# Design review: a minibinder for a Rieske domain-containing protein

The target is a Rieske domain-containing protein from Chloroflexota.

Target sequence: MSAFVGVARVSDFREGKIRRCFIEGREIGVVLWRGRFYAFSNRCPHADFQLHFGYVEDDKVHCPIHYAEFEIDSGRAVYGPWGVGDLPVYAVRVEGEEVQVALGDVGQA

Starting binder sequence: SKEAKRLLRKAQKTSDAFQEVLAELKLNGESEEAQKIARKALKAAKKFVRKLEAGEYTKDDIREHISELRGFKEELEEALQ

Nothing here is measured: the structures and the effects on binding are all computational predictions.

## Helix 1 along the target's Phe53 and Glu57

Step 1 makes A17R in helix 1 and R70F in helix 3 of the binder, and predicted affinity falls far below that of the starting design. The binder's Ala17 originally sits against the target's Phe53 and Pro64, while its Arg70 rests on the target's His66. The variant cannot be placed reliably on the target, so its contacts are unknown. Arginine may be too large for the space that alanine fills, but the two changes are not separated. Neither is kept.

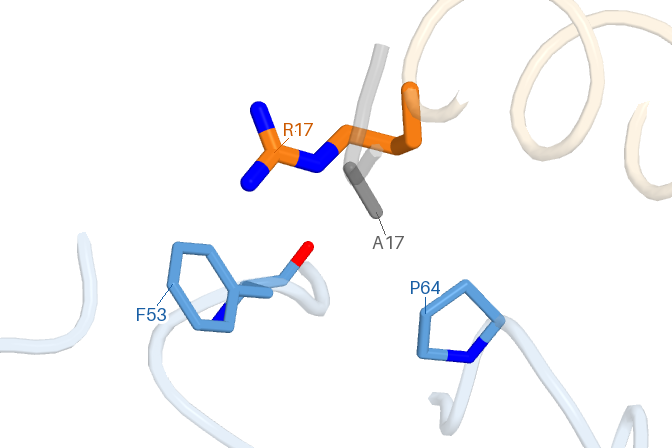
A17R beside the target's Phe53 and Pro64, with the old side chain in gray, the new one in orange and target residues in blue. Each close-up shows one of several predicted models, with close polar atoms joined by dashes; the text follows the consensus of the predictions, so the two can differ.

Following R9K and F18L in step 2, both in helix 1, the target is expected to be bound worse than by the starting design. The binder's Lys9 keeps the salt bridge to the target's Glu57 but lacks arginine's packing against it. Leu18 makes no lasting contact where Phe18 meets the target's Phe49 and Ile65, and the binder's Lys73 also leaves Ile65. The smaller side chains probably cover too little surface, and the starting design stays.

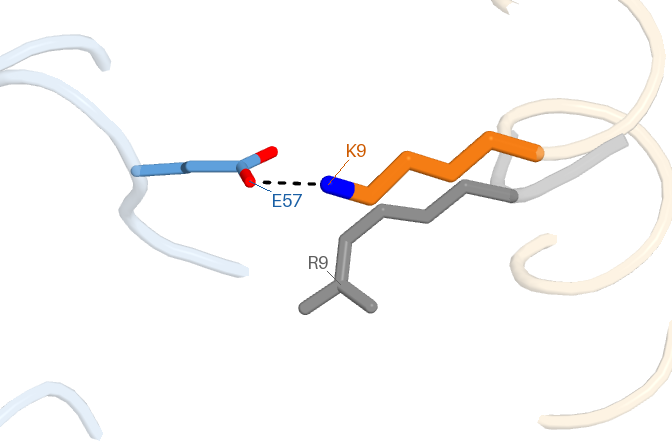
R9K next to the target's Glu57.

The R9M and E24D mutant of step 3 should bind less avidly than the starting design. The binder's Met9 only grazes the target's Glu57 and has no charge to pair with it. Further along helix 1, Glu24 bridges to the target's Arg20 and lies on its Phe53, whereas the shorter Asp24 loses the bridge and hardly reaches the ring. New packing of the binder's Thr14 on the target's Pro64 apparently cannot make up for the lost charge pairs, and both changes are dropped.

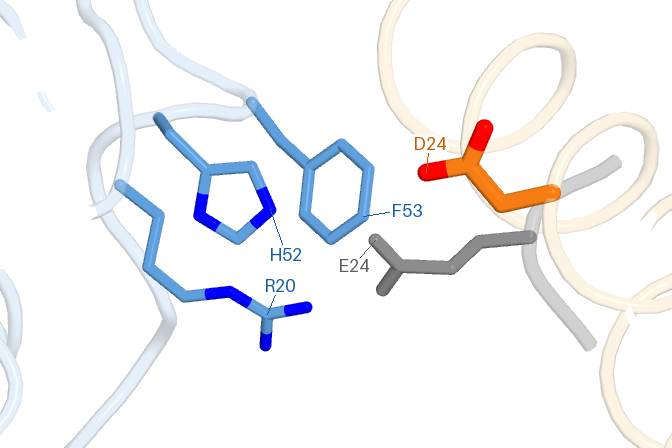
E24D with the target's Arg20, His52 and Phe53.

## Helix 3 against the target's Ala47 and His66 loops

All told, the step 4 variant, with R70Y and E77D in helix 3, is predicted to bind the target more strongly than the starting design. The binder's Tyr70 keeps arginine's contact with the target's His66 and adds its Ala47. Asp77 gives up the salt bridge from Glu77 to the target's Arg43. The ring's broader packing plausibly outweighs that loss, though neither change is tested alone. This becomes the best design so far.

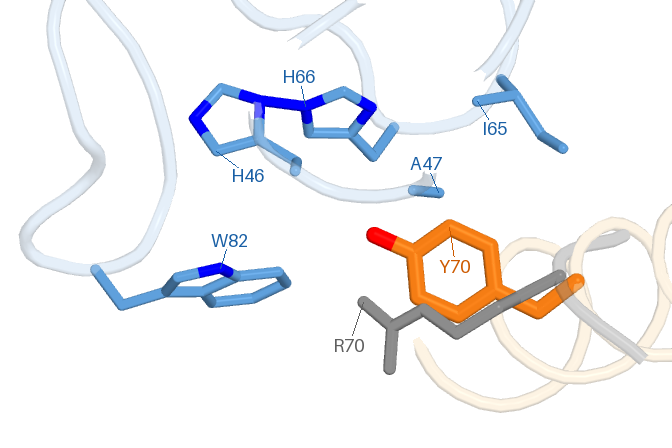
R70Y among the target's His46, Ala47, Ile65, His66 and Trp82.

Introduced in step 5, A11F and Y70Q give a modelled affinity below that of the best design so far. In helix 1, Phe11 leans on the target's Tyr67, which Ala11 scarcely reaches. The binder's Gln70 trades tyrosine's packing for a hydrogen bond to the target's His46, and its Arg9 stops packing against the target's Glu57. The cost could come from bulk at position 11 or from the lost ring at 70. The pair is discarded.

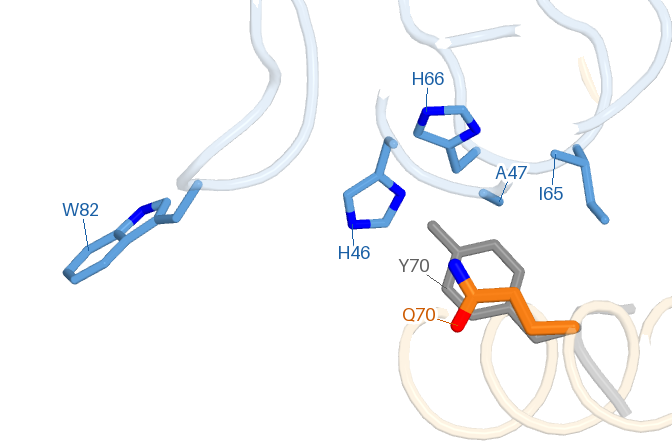
Y70Q with the target's His46, Ala47, Ile65, His66 and Trp82.

Step 6 puts E20L and K73A on the binder, and predicted affinity drops sharply relative to the best design so far. In helix 3, Lys73 hydrogen bonds to the backbone of the target's Ala47 and lays its chain over the target's Phe49 and Ile65, while Ala73 merely brushes this patch. In helix 1, Leu20 stays on the target's Phe53 but loses Glu20's salt bridge to the target's Lys17. The hydrogen bond from the binder's Glu24 to the target's His52 also goes. Losses on both helices probably add up, and neither change is kept.

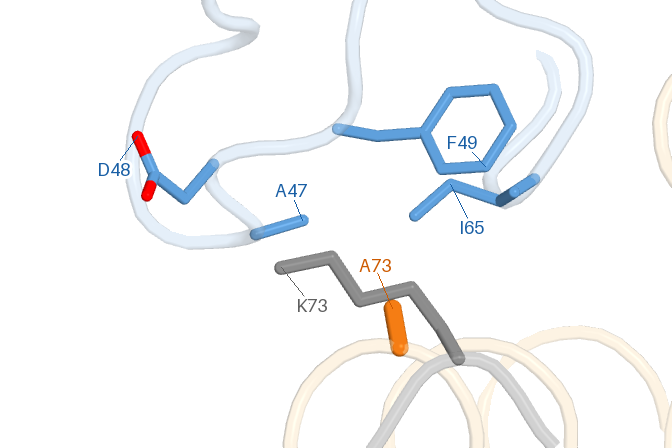
K73A facing the target's Ala47, Asp48, Phe49 and Ile65.

Following E20M and K73Y in step 7, the target should be bound worse than by the best design so far. The binder's Met20 behaves like leucine, touching the target's Phe53 without pairing with its Lys17, and Glu24 again loses its hydrogen bond. The binder's Tyr73 does cover the target's Phe49 and Ile65, and bonds to the backbone of its Gln50 instead of Ala47. Filling that space may explain why the setback is smaller than in step 6. These changes are also dropped.

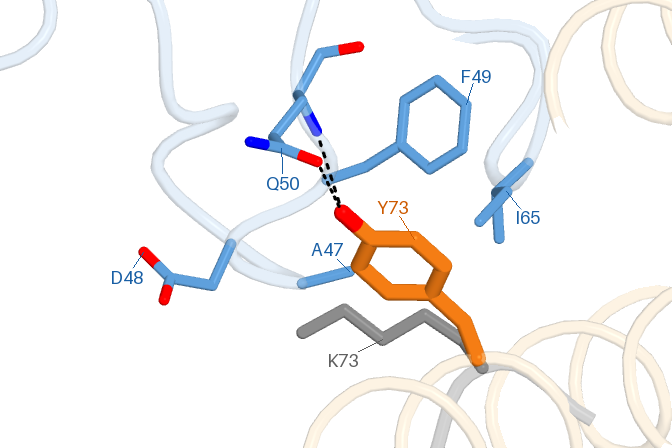
K73Y with the target's Ala47, Asp48, Phe49, Gln50 and Ile65.

The R9H and I66F mutant of step 8 should bind more avidly than the best design so far. In helix 3, Phe66 keeps isoleucine's contacts with the target's His66 and Tyr67 and adds a backbone hydrogen bond to that histidine. The binder's His9 still lies against the target's Glu57, now through a hydrogen bond, while the binder's Lys13 takes over the salt bridge. Its Lys73 also gains packing on the target's Asp48. Either helix could supply the gain, and both changes are carried forward.

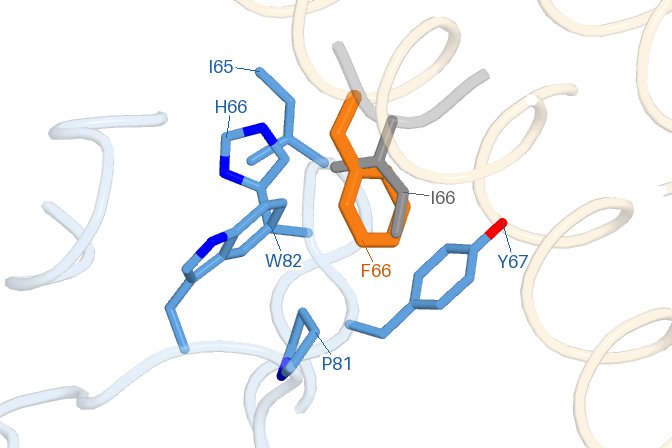
I66F among the target's Ile65, His66, Tyr67, Pro81 and Trp82.

Taken together, E24R and K73R in step 9 are predicted to weaken binding relative to the best design so far. The binder's Arg24 stays on the target's Phe53 but loses glutamate's links to the target's Arg20 and His52. The binder's Arg73 retains most of lysine's contacts, adding a bond to the backbone of the target's Asp48 and leaving its Ile65. Elsewhere, the binder's Tyr70 reaches Ile65, its Asp77 pairs with the target's Arg43, and its Ala17 comes off Phe53. The charge reversal at 24 looks the likelier cause, and neither change stays.

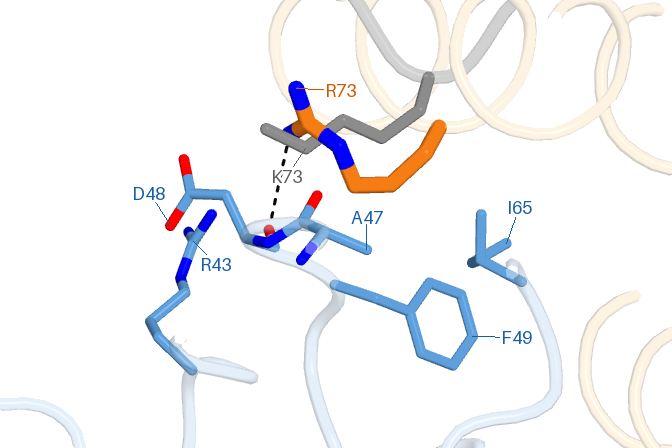
K73R beside the target's Arg43, Ala47, Asp48, Phe49 and Ile65.

## Helix 1 over the target's Pro64 and Tyr67

Introduced in step 10, K10I and E20Y leave computed affinity far below that of the best design so far. The binder's Ile10 still touches the target's Tyr67 but forfeits lysine's salt bridge to the target's Glu69. Tyr20 spreads over the target's His52 and Phe53 at the expense of the bridge to its Lys17. Although the binder's Phe18 also gains the target's Ile65, extra packing seems a poor substitute for these charge pairs. Both changes are rejected.

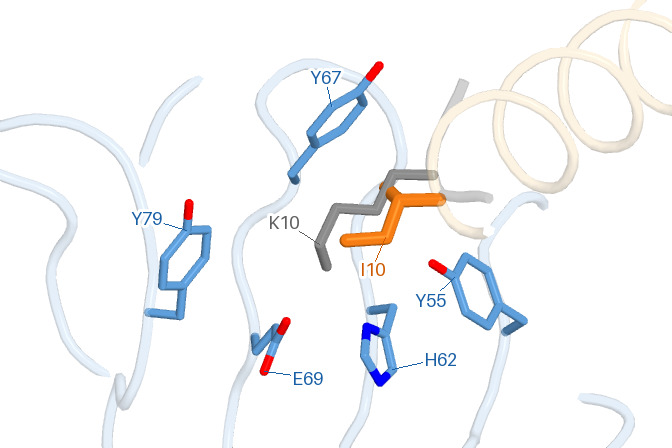
K10I with the target's Tyr55, His62, Tyr67, Glu69 and Tyr79.

Step 11 makes L7P and T14V, and predicted affinity decreases relative to the best design so far. The binder's Pro7 retains little of leucine's contact with the target's Tyr67, and proline can also distort a helix. Val14 sits on the target's Pro64 as threonine does, but has no hydroxyl to bond to its backbone. Either loss could matter, and neither change is kept.

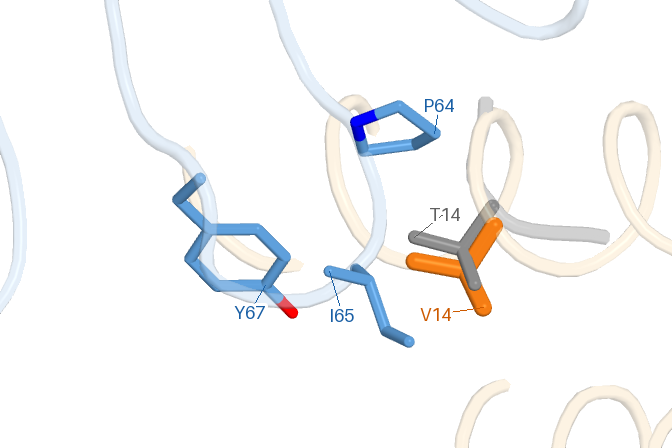
T14V near the target's Pro64, Ile65 and Tyr67.

Following L7W and A11F in step 12, the target is expected to be bound less well than by the best design so far. The binder's Trp7 rests on the target's Tyr67 as Leu7 does, and this time Phe11, like alanine, only skims it. Meanwhile the binder's Lys13 loses its bridge to the target's Glu57, and its Phe66 loses the backbone bond to the target's His66. The added bulk may shift how the helices sit, and the pair is set aside.

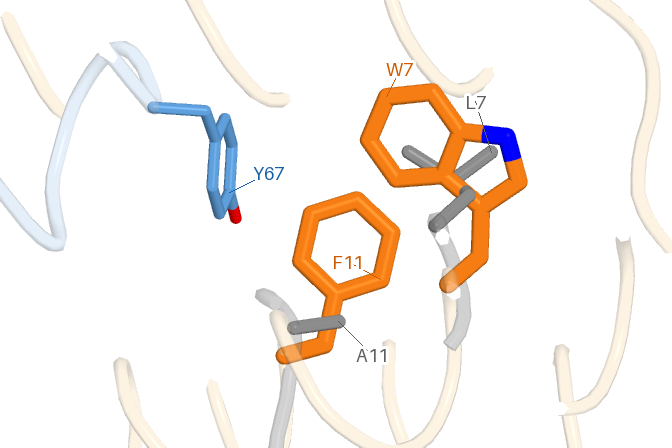
L7W and A11F beside the target's Tyr67.

## Helix 3 around the target's His66 and Asp48

The Y70Q and A79E mutant of step 13 should bind more avidly than the best design so far. The contacts do not explain this. The binder's Gln70 keeps the target's His66 but gives up its Ala47, and binder position 79 has no stable contact as either alanine or glutamate. Y70Q also appears in step 5, which casts suspicion on A11F there, although the surrounding design differs. Both Gln70 and Glu79 are carried forward.

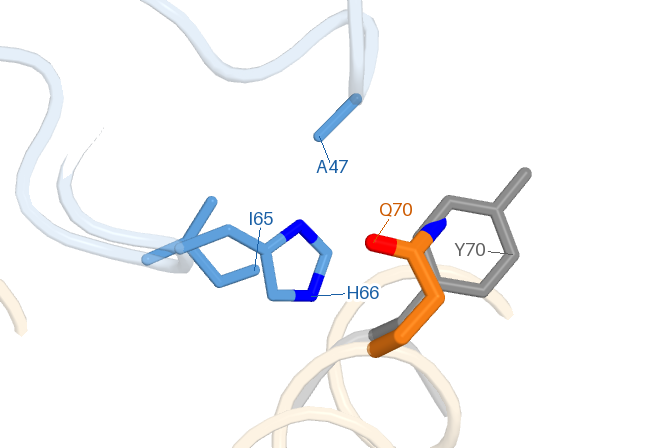
Y70Q with the target's Ala47, Ile65 and His66.

All told, the F66I and Q70R variant of step 14 is modelled to bind more weakly than the best design so far. Both changes restore starting residues. The binder's Phe66 now spans the target's His66, Tyr67, Pro81 and Trp82, and isoleucine loses Tyr67 and the backbone hydrogen bond. Arg70 leaves the target's His66 and only grazes its Ala47 and Trp82. The binder's Lys10 gains the target's Tyr79, and its Asp77 escapes the like charge of the target's Asp48, but the looser fit around the histidine appears to count for more. Phe66 and Gln70 stay.

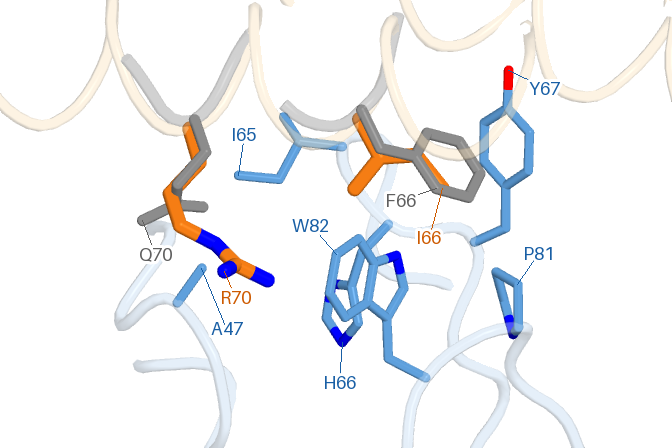
F66I and Q70R among the target's Ala47, Ile65, His66, Tyr67, Pro81 and Trp82.

Introduced in step 15, Q70G and K73A severely compromise predicted affinity relative to the best design so far. The binder's Gly70 hardly meets the target's His66 and may destabilize the helix. Ala73 loses lysine's bonds to the target backbone at Ala47 and Asp48, its salt bridge to Asp48 and nearly all its packing. The binder's Lys13 also loses its bridge, and its Leu69 leaves the target's Ile65. New contacts from the binder's Lys10, Phe18 and Asp77, to the target's His62, Ile65 and Arg43 respectively, evidently do not compensate. Both changes are dropped.

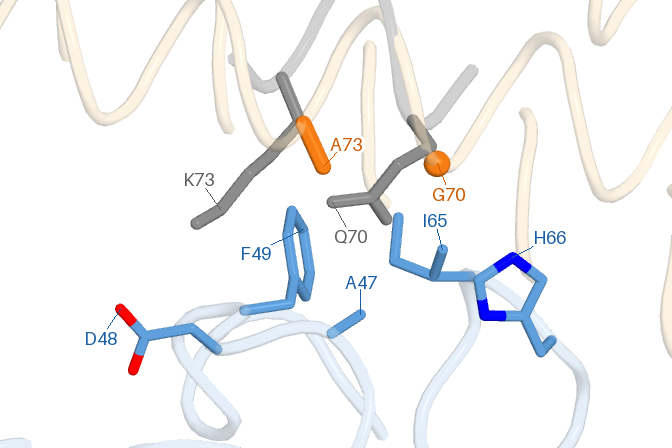
K73A and Q70G with the target's Ala47, Asp48, Phe49, Ile65 and His66.

## Helix 1 at the target's Phe49 and Lys17

Step 16 puts F18Y and E20H on the binder, and predicted affinity roughly matches that of the best design so far. Tyr18 lies on the target's Phe49 just as phenylalanine does. His20 keeps the target's Phe53 without the bridge to its Lys17, and the binder's Asp77 no longer sits close to the target's Asp48. That bridge therefore seems dispensable in this setting, perhaps offset by reduced repulsion. With no clear gain, the changes are not adopted.

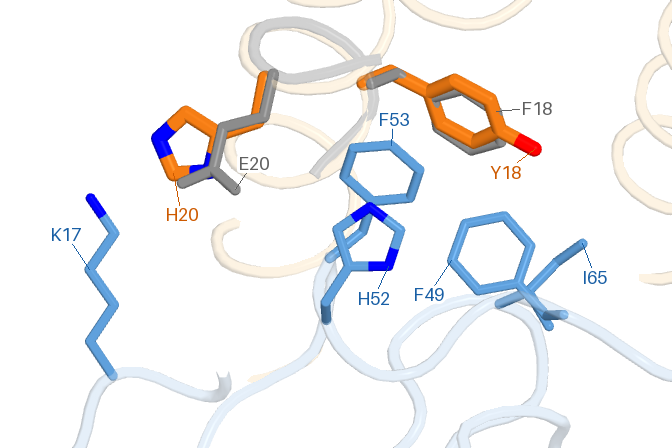
E20H and F18Y beside the target's Lys17, Phe49, His52, Phe53 and Ile65.

## The whole interface

The best design overall comes from step 13 and differs from the start by R9H, I66F, R70Q, E77D and A79E. It is predicted to bind far better than the starting design, and its interface is modelled with confidence.

Final binder sequence: SKEAKRLLHKAQKTSDAFQEVLAELKLNGESEEAQKIARKALKAAKKFVRKLEAGEYTKDDIREHFSELQGFKEELDEELQ

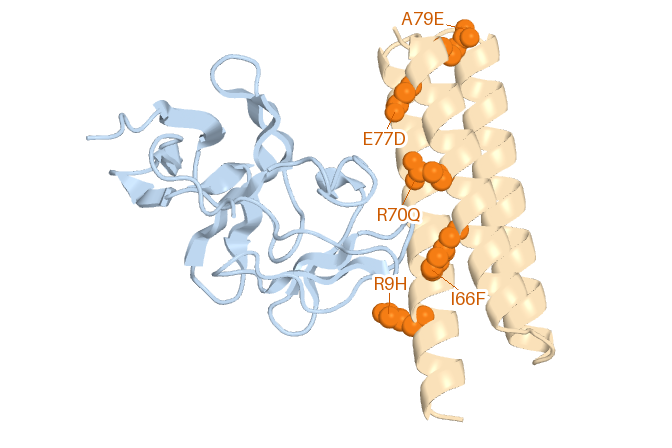
The final complex, with the target in pale blue, the binder in pale orange and side chains that differ from the start as orange spheres.

Because every step pairs two changes, preferences at single positions are inferences. On binder helix 3, the predictions favor Lys73, whose long chain and charged tip suit the target's loop from Ala47 to Phe49, and an aromatic Phe66 against the target's His66 and Tyr67. Binder position 70 can take glutamine or tyrosine on that histidine, while Leu69 covers the target's Ile65.

On binder helix 1, they favor complementary polar groups: Lys10 for the target's Glu69, His9 and Lys13 for its Glu57, Thr14 for its Pro64 backbone, and Glu24 for its Arg20 and His52. Packing comes from the binder's Leu7, a small Ala17, Val21 and an aromatic ring at 18. Glutamate suits binder position 20, with histidine tolerated alongside Tyr18.

The predictions argue against designs that trim the binder's Lys73 to alanine, shorten Glu24 or reverse its charge, swap its salt bridges at 10 and 20 for hydrophobic contact, add bulk at 7, 11 or 17, or put proline or glycine into the contacting helices.